# Design review: a nanobody against a putative bacterial 3-methyladenine DNA glycosylase

Target sequence: MPVSFFSQDAVAVGRGLLGTVLVTSFGGYHTAGRIVEVEAYLGVSDPASHAYGFRYNRQNESIYGPPGSWYVYRSYGVHWCANLVTGPPGEGAAVLIRSLEPIEGLEVMRRRRGRVGDLLLCSGPGRLCQAMGITRSLDRSGMRDSPAVVKRGAPVARREVAVTRRIGITRAADAPLRFALRKSVHLSRPLREGKCNGRTGRKTGPPVCPSRDPRGGYSRPVSPSRELPIL

Starting nanobody, numbered sequentially along the chain: QVQLQESGGGLVQPGGSLRLSCAASGSNVIIGRMGWYRQAPGKQREQVATIGSGGSTYYADSVKGRFTISRDNAKNTVYLQMNSLKPEDTAVYYCNAFYWVSPNKFENSWGQGTQVTVSS

Co-folded model of the target and the binder:
């Protein structure tokens, strides 16, 4: 994907990332996944963004980088979260990759993730980073000569895209900035219609999914925003 | 390295106005965000106002409605219009710029500071 694609606003980039293919080559191992779920963070004006109010520290400085660069941070010391920087340099807008459909290198992903089912390989921001080998070493990297690149995928029609609230945040919680492929079984969190993320027997009927604790989302830090996937 | 040249500080009476300027110089850099921080004696440096290369702005609550930040991207210059100045605005004001030296090298620079004093 060219730099001009990432120079768009975070909503345009977020929508355009759906159906694209994330390819990584960490440790000489090839892994690929289709992006099926993202969240847009609008930067300085977005209370859920790490860049809210132009906040700065050593851990978040990469969010202010050029479009198409990676911002990778550790969520509460547990999971890596991978973001692509969007818009003009220094605006702090970014797109979080929340889940992938595994395509290639599934045996490598299974080894990295341990003994989990294939639907749990990439169905969350921490899960996909572990499966794809994404860690701090990707932070600040661009798309050129990178161990992680985004390639074009099959076209995605607008009707295939669901738009919902972002997951696991307490500030600006109503903003419709989560974009997902409706039919994917690899989502980190079910869509509003009660669908569960890829688990057998949860495609229809009342929503009986393991949900994030509503009180947990209420008490999350204002910034930096952090998300723990449902295990 | 980006060098920052500040101007426009001084002594002013309460209710008065000042306009700070900061010109960034340096070749072969992409300047992202620019802004103003201030530090009063015995206090921590605090963000006053910041502006992105795309024009997004942020103001500290203590200066909202009184201060206006702007920039001229062609001149790599940032301005702070300070109106309705109060004694609590007395501080050294520092210009700050964040920039890229190369695709993988993120840097920031600070000016030397310019004194703003608000007293009768």
């Amino acid at each position: 994907m060219p730099v001009s694609f990432f120079s768009q606003d975070a909503v345009a980039v977020g929508r355009g990332l759906l159906g694209t293919v994330l390819v990584t080559s960490f440790g000489g191992y090839h892994t690929a996944g289709r992006i099926v779920e993202v969240e847009a963070y609008l930067g300085v004006s977005d209370p859920a963004s790490h860049a809210y109010g132009f906040r700065y520290n050593r851990q978040n400085e990469s969010i202010y980088g050029p479009p198409g660069s990676w911002y990778v941070y550790r969520s509460y010391g547990v999971h890596w979260c991978a973001n692509l920087v969007t818009g003009p340099p220094g605006e702090g807008a970014a797109v979080l990759i929340r889940s992938l459909e595994p395509i290639e290198g599934l045996e490598v992903m299974r080894r990295r993730r341990g003994r989990v089912g294939d639907l749990l390989l990439c169905s969350g921001p921490g899960r996909l980073c572990q499966a794809m080998g994404i860690t701090r070493s990707l932070d600040r990297s661009g798309m050129r000569d990178s161990p992680a690149v985004v390639k074009r995928g099959a076209p995605v029609a607008r009707r295939e895209v669901a738009v919902t609230r972002r997951i696991g945040i307490t500030r600006a919680a109503d903003a419709p900035l989560r974009f997902a492929l409706r039919k994917s079984v690899h989502l980190s969190r079910p869509l509003r219609e009660g669908k569960c993320n890829g688990r057998t027997g949860r495609k229809t009927g009342p929503p009986v999914c393991p949900s994030r604790d509503p009180r947990g989302g209420y008490s999350r830090p204002v910034s930096p925003s952090r998300e723990l996937p449902i295990l | 390295q980006v060098q920052l040249q500040e101007s426009g500080g001084g002594l002013v009476q309460p209710g008065g106005s000042l306009r700070l300027s900061c010109a960034a110089s340096g070749s072969n850099v992409i300047i992202g965000r620019m802004g103003w921080y201030r530090q009063a004696p015995g206090k921590q440096r605090e963000q006053v106002a910041t502006i992105g290369s795309g024009g997004s702005t942020y103001y500290a609550d203590s200066v909202k409605g009184r201060f206006t930040i702007s920039r001229d991207n062609a001149k790599n210059t940032v301005y702070l219009q300070m109106n309705s100045l109060k004694p609590e605005d007395t501080a050294v004001y520092y210009c700050n710029a964040f920039y890229w030296v190369s695709p993988n090298k993120f840097e920031n620079s600070w000016g030397q500071g310019t004194q703003v004093t608000v007293s009768s």

All structures and binding outcomes here are a model's in silico predictions, not measurements.

## 1. R33K and S53D

The binder's R33, in CDR1, lay against target F54 and Y64, hydrogen-bonding to Y64 and the F54 backbone. S53, in CDR2, bonded to the backbone of target P89 and, through its own backbone, to E91. In the prediction, the pair seemed to hurt binding badly and was dropped. No reliable pose emerged. Aspartate may have been repelled by E91, but the mutations' effects could not be separated.

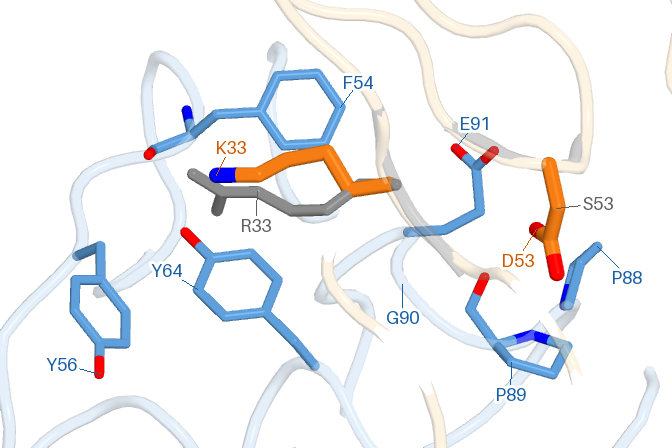
R33K and S53D laid onto the earlier pose, with old side chains gray, new ones orange, and target F54, Y64, P89 and E91 blue. Throughout, dashed lines are the polar contacts of just the one model drawn; some don't hold up in repeat predictions, and the text doesn't count them.

## 2. G32L

G32, in the binder's CDR1, only grazed target P89 and G90. What leucine did to predicted binding was reduce it, so glycine stayed. The mutant could not be placed confidently, perhaps because a side chain here crowded the interface.

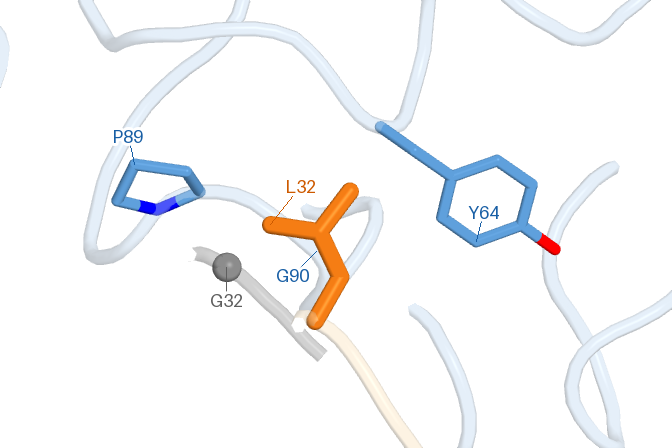
G32L beside target Y64, P89 and G90.

## 3. S53I

This mutation replaced only the binder serine that bonded to target P89 and E91. S53I was a large predicted loss for binding and was discarded. The pose was uncertain, but the missing hydroxyl and the added branched bulk were plausible causes.

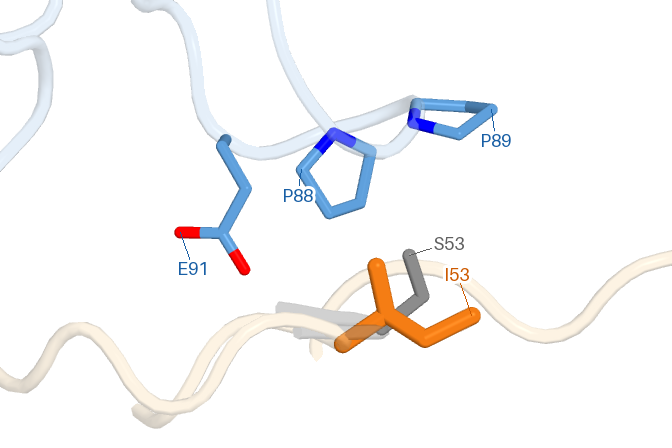
S53I near target P88, P89 and E91.

## 4. S53F

The same serine, partner to target P89 and E91, became phenylalanine. S53F appeared to impair modelled binding, and the incumbent stood. Its backbone still bonded to E91, and binder F106 gained contact with target S62 and G65, but the P89 bond disappeared. The extra packing apparently could not replace the hydroxyl.

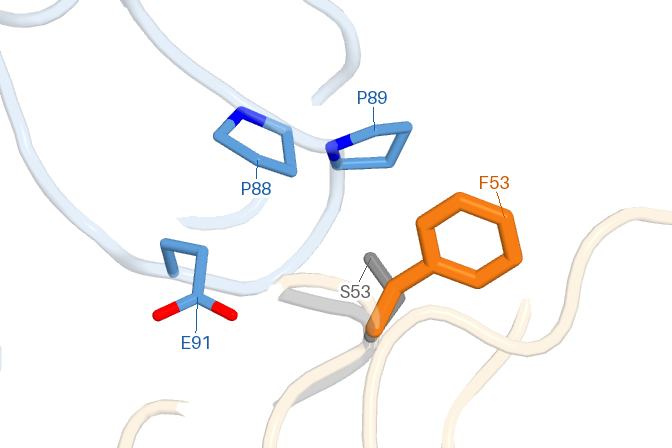
S53F near target P88, P89 and E91.

## 5. S56N

The binder's S56, in CDR2, hydrogen-bonded to target E91. Engineered into the incumbent, S56N roughly preserved predicted binding and was not adopted. Asparagine kept the bond and also rested against target V44 and E91, suggesting that the bond mattered more than the added surface.

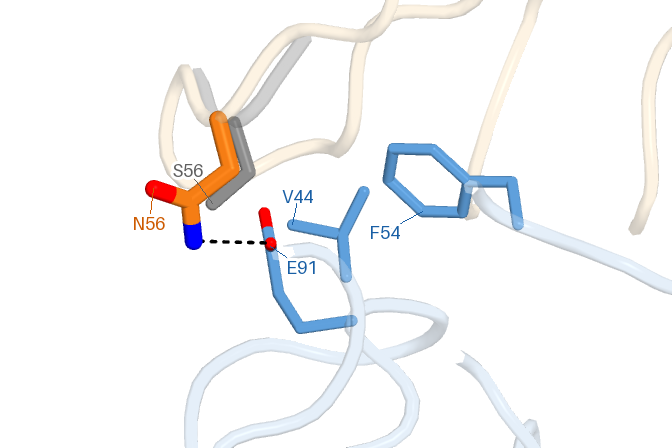
S56N with target V44, F54 and E91.

## 6. Y58D

Y58, in the binder's CDR2, covered target G53 and F54. Against the incumbent, Y58D was computed to bind far worse, so tyrosine remained. No dependable pose resulted. Exchanging a ring for a short, charged group probably removed useful packing around F54.

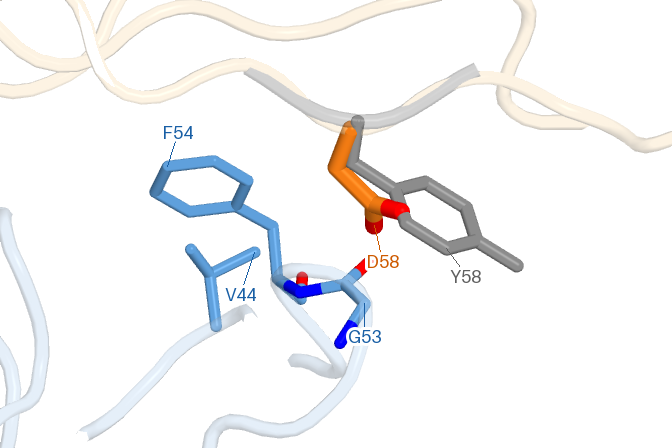
Y58D laid onto the earlier pose, with target V44, G53 and F54.

## 7. R33I

Binder R33 both touched and hydrogen-bonded to target F54 and Y64. R33I seemed to help predicted binding greatly, and the mutant became the incumbent. Isoleucine gave up the hydrogen bonds, stayed against both aromatic residues and reached target G90. This patch likely suited a compact hydrophobe better than a flexible, charged chain that is costly to bury.

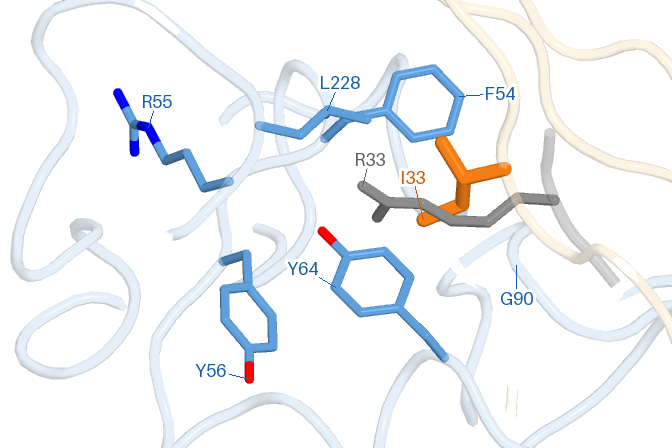
R33I among target F54, Y56, Y64 and G90.

## 8. G54P and G55L

Both of these binder CDR2 glycines made backbone hydrogen bonds to target E91. The double mutant's predicted effect was to reduce binding sharply, and it was set aside. It had no trustworthy pose. Proline lacks a backbone NH, and either mutation could have distorted the turn, so neither could be blamed alone.

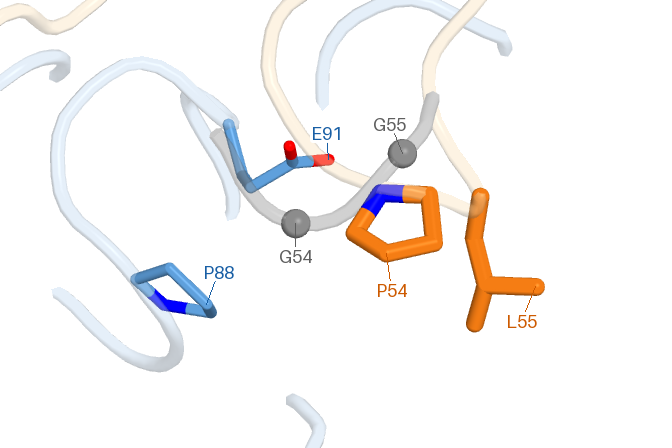
G54P and G55L laid onto the earlier pose, with target P88 and E91.

## 9. G54N

Here binder G54, whose backbone bonded to target E91, was changed alone. G54N was a predicted loss for binding and was not kept. The nanobody took a different pose, in which N54 had no lasting target contact. The original turn may have depended on glycine's conformational freedom.

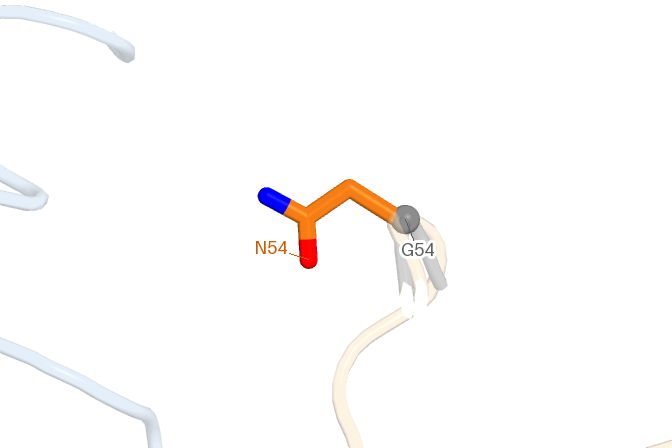
G54N, with the old binder laid onto the new pose.

## 10. F106N

The binder's F106, in CDR3, sat against target Y56, E61 and Y64. F106N appeared to have essentially no effect on computed binding, and phenylalanine was retained. Asparagine traded the ring's packing for a hydrogen bond to E61, which may have been of similar value.

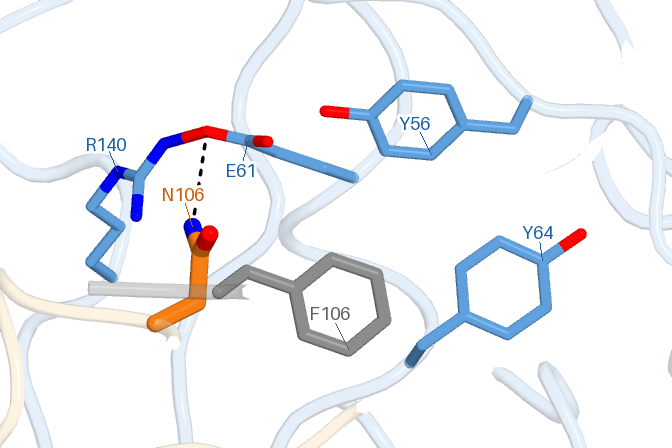
F106N with target Y56, E61, Y64 and R140.

## 11. G55S

Binder G55 engaged target E91 through its backbone. Introduced into the incumbent, G55S loosened predicted binding and was rejected. The E91 bond survived, while binder F106 lost contact with target Y64. Strain in the turn was possible, but the local contacts did not explain the loss.

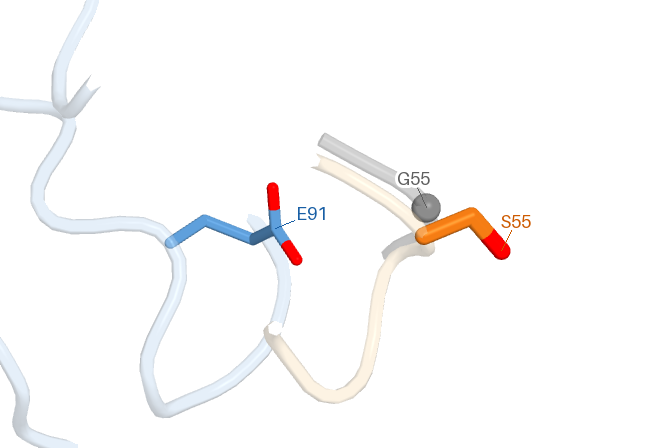
G55S beside target E91.

## 12. G32R

Binder G32, which brushed target P89 and G90, became arginine. Compared with the incumbent, modelled binding came out far worse, and glycine stayed. R32 lay against G90 in a shifted pose. Binder S56, F98 and W100 gained contacts, but I30 left target P89, I33 left G90, and S53 lost its backbone bond to E91. Making room for arginine seemingly displaced its neighbours.

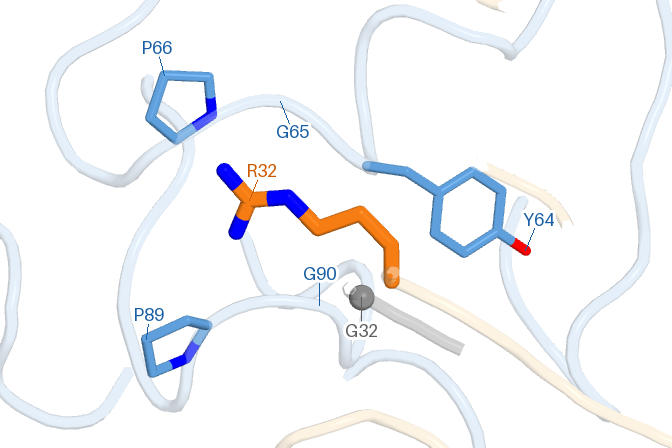
G32R with target Y64, G65, P66, P89 and G90.

## 13. N108K

N108, in the binder's CDR3, had no persistent contact with the target. N108K seemed to help binding in the model and joined R33I in the incumbent. Lysine settled against L231, the target's last residue, as did binder I33 and framework Y37, while binder F98 reached target Y64. The benefit probably came from gathering the target's tail into the interface.

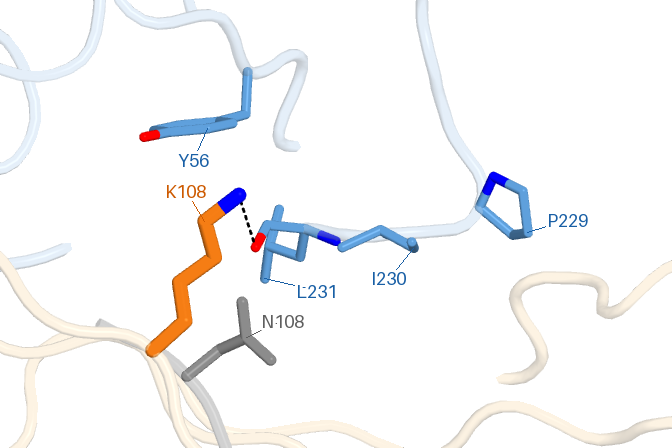
N108K with target Y56, P229, I230 and L231.

## 14. G32I

Binder G32 still only skimmed target P89 and G90. What isoleucine did here was cut predicted binding severely, leaving the incumbent in place. I32 contacted target Y64, P89 and G90, and binder Q47 bonded to the target G53 backbone. However, binder I33 and Y37 lost target L231, and S53 again lost its E91 bond. As with arginine, filling this space appeared to cost more valuable contacts nearby.

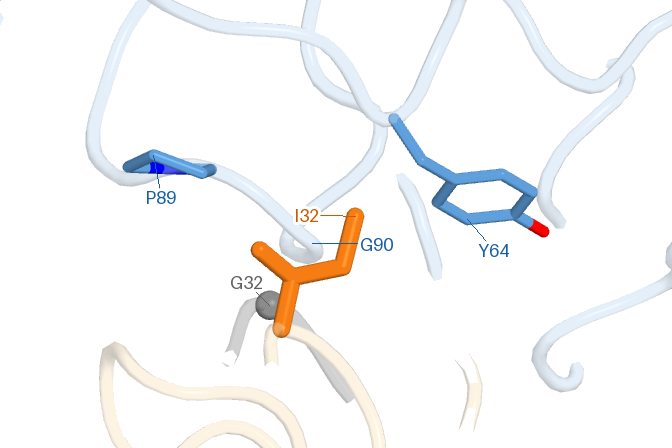
G32I beside target Y64, P89 and G90.

## 15. T50I and N104H

The binder's T50, in CDR2, rested on target F54, while N104, in CDR3, scarcely reached target R140. Together the mutations were a predicted gain for binding, and both were carried forward. I50 stayed on F54, and H104 lay against R140 and bonded to the target D139 backbone. Binder F98 exchanged target Y64 for E61, W100 gained target S69, and W110 lost target I230. More hydrophobic cover for F54, the histidine's contacts, or both could have been responsible.

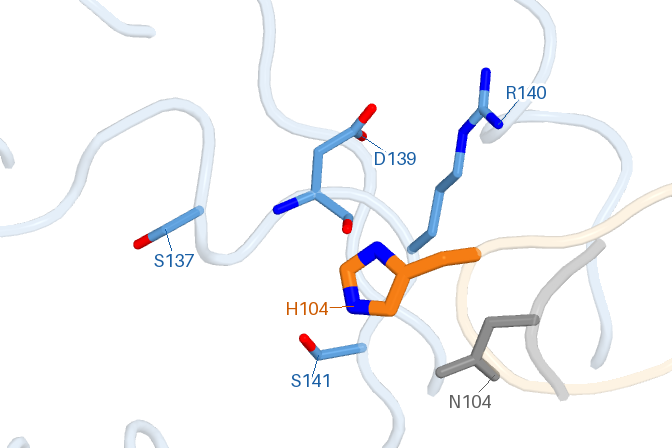
N104H with target S137, D139, R140 and S141.

## 16. Y58T and F106Y

Binder Y58 touched target F54, and binder F106 spanned target E61, S62, Y64 and G65. The pair appeared to impair predicted binding and was dropped. T58 still reached F54. Y106 hydrogen-bonded to target Y56 but kept only E61 of its former partners. Nearby, binder F98 lost E61, W100 traded target S69 and R140 for Y64, and H104 gained target S141. Either the smaller residue at 58 or the rearranged CDR3 contacts could have caused the decline.

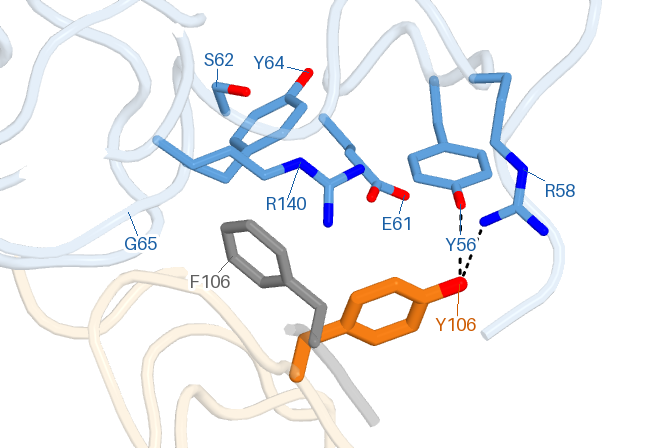
F106Y with target Y56, E61, S62, Y64 and G65.

## The best design and what the target wants

The best design carried R33I, T50I, N104H and N108K. It had a confidently modelled interface and was predicted to bind far better than the starting nanobody.

Final sequence: QVQLQESGGGLVQPGGSLRLSCAASGSNVIIGIMGWYRQAPGKQREQVAIIGSGGSTYYADSVKGRFTISRDNAKNTVYLQMNSLKPEDTAVYYCNAFYWVSPHKFEKSWGQGTQVTVSS

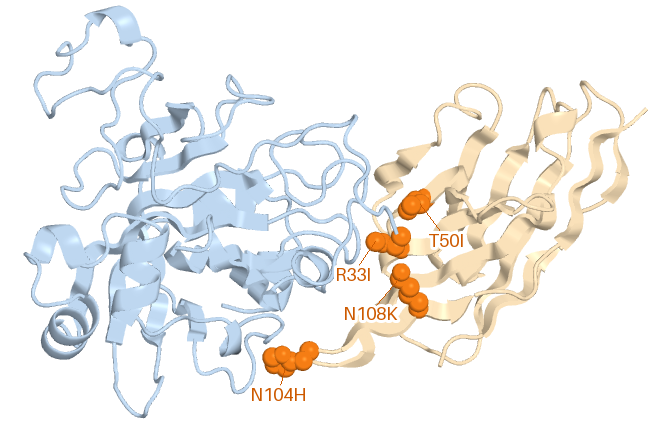
The whole final complex, with the target pale blue, the binder pale orange and side chains that differ from the start as orange spheres.

The predictions favored hydrophobic cover for target F54 and Y64. Isoleucine at binder position 33 gave the largest gain, with I50 and Y58 also resting on F54. They also favored an unchanged CDR2 turn around target E91: serine at 53, glycines at 54 and 55, and a small hydrogen-bonding residue, serine or asparagine, at 56.

In CDR3, the aromatic F98 and W100 supplied packing but were never varied, and position 106 accepted phenylalanine or asparagine when changed alone. Lysine at 108 was favored beside the target's tail, as was histidine at 104 beside target D139 and R140, though the latter was tested only with T50I.

The predictions disfavored bulk at binder position 32, hydrophobic replacements for S53, loss of either turn glycine, and aspartate at 58. New contacts did not pay when they came at the expense of CDR2's hydrogen bonds to target P89 and E91.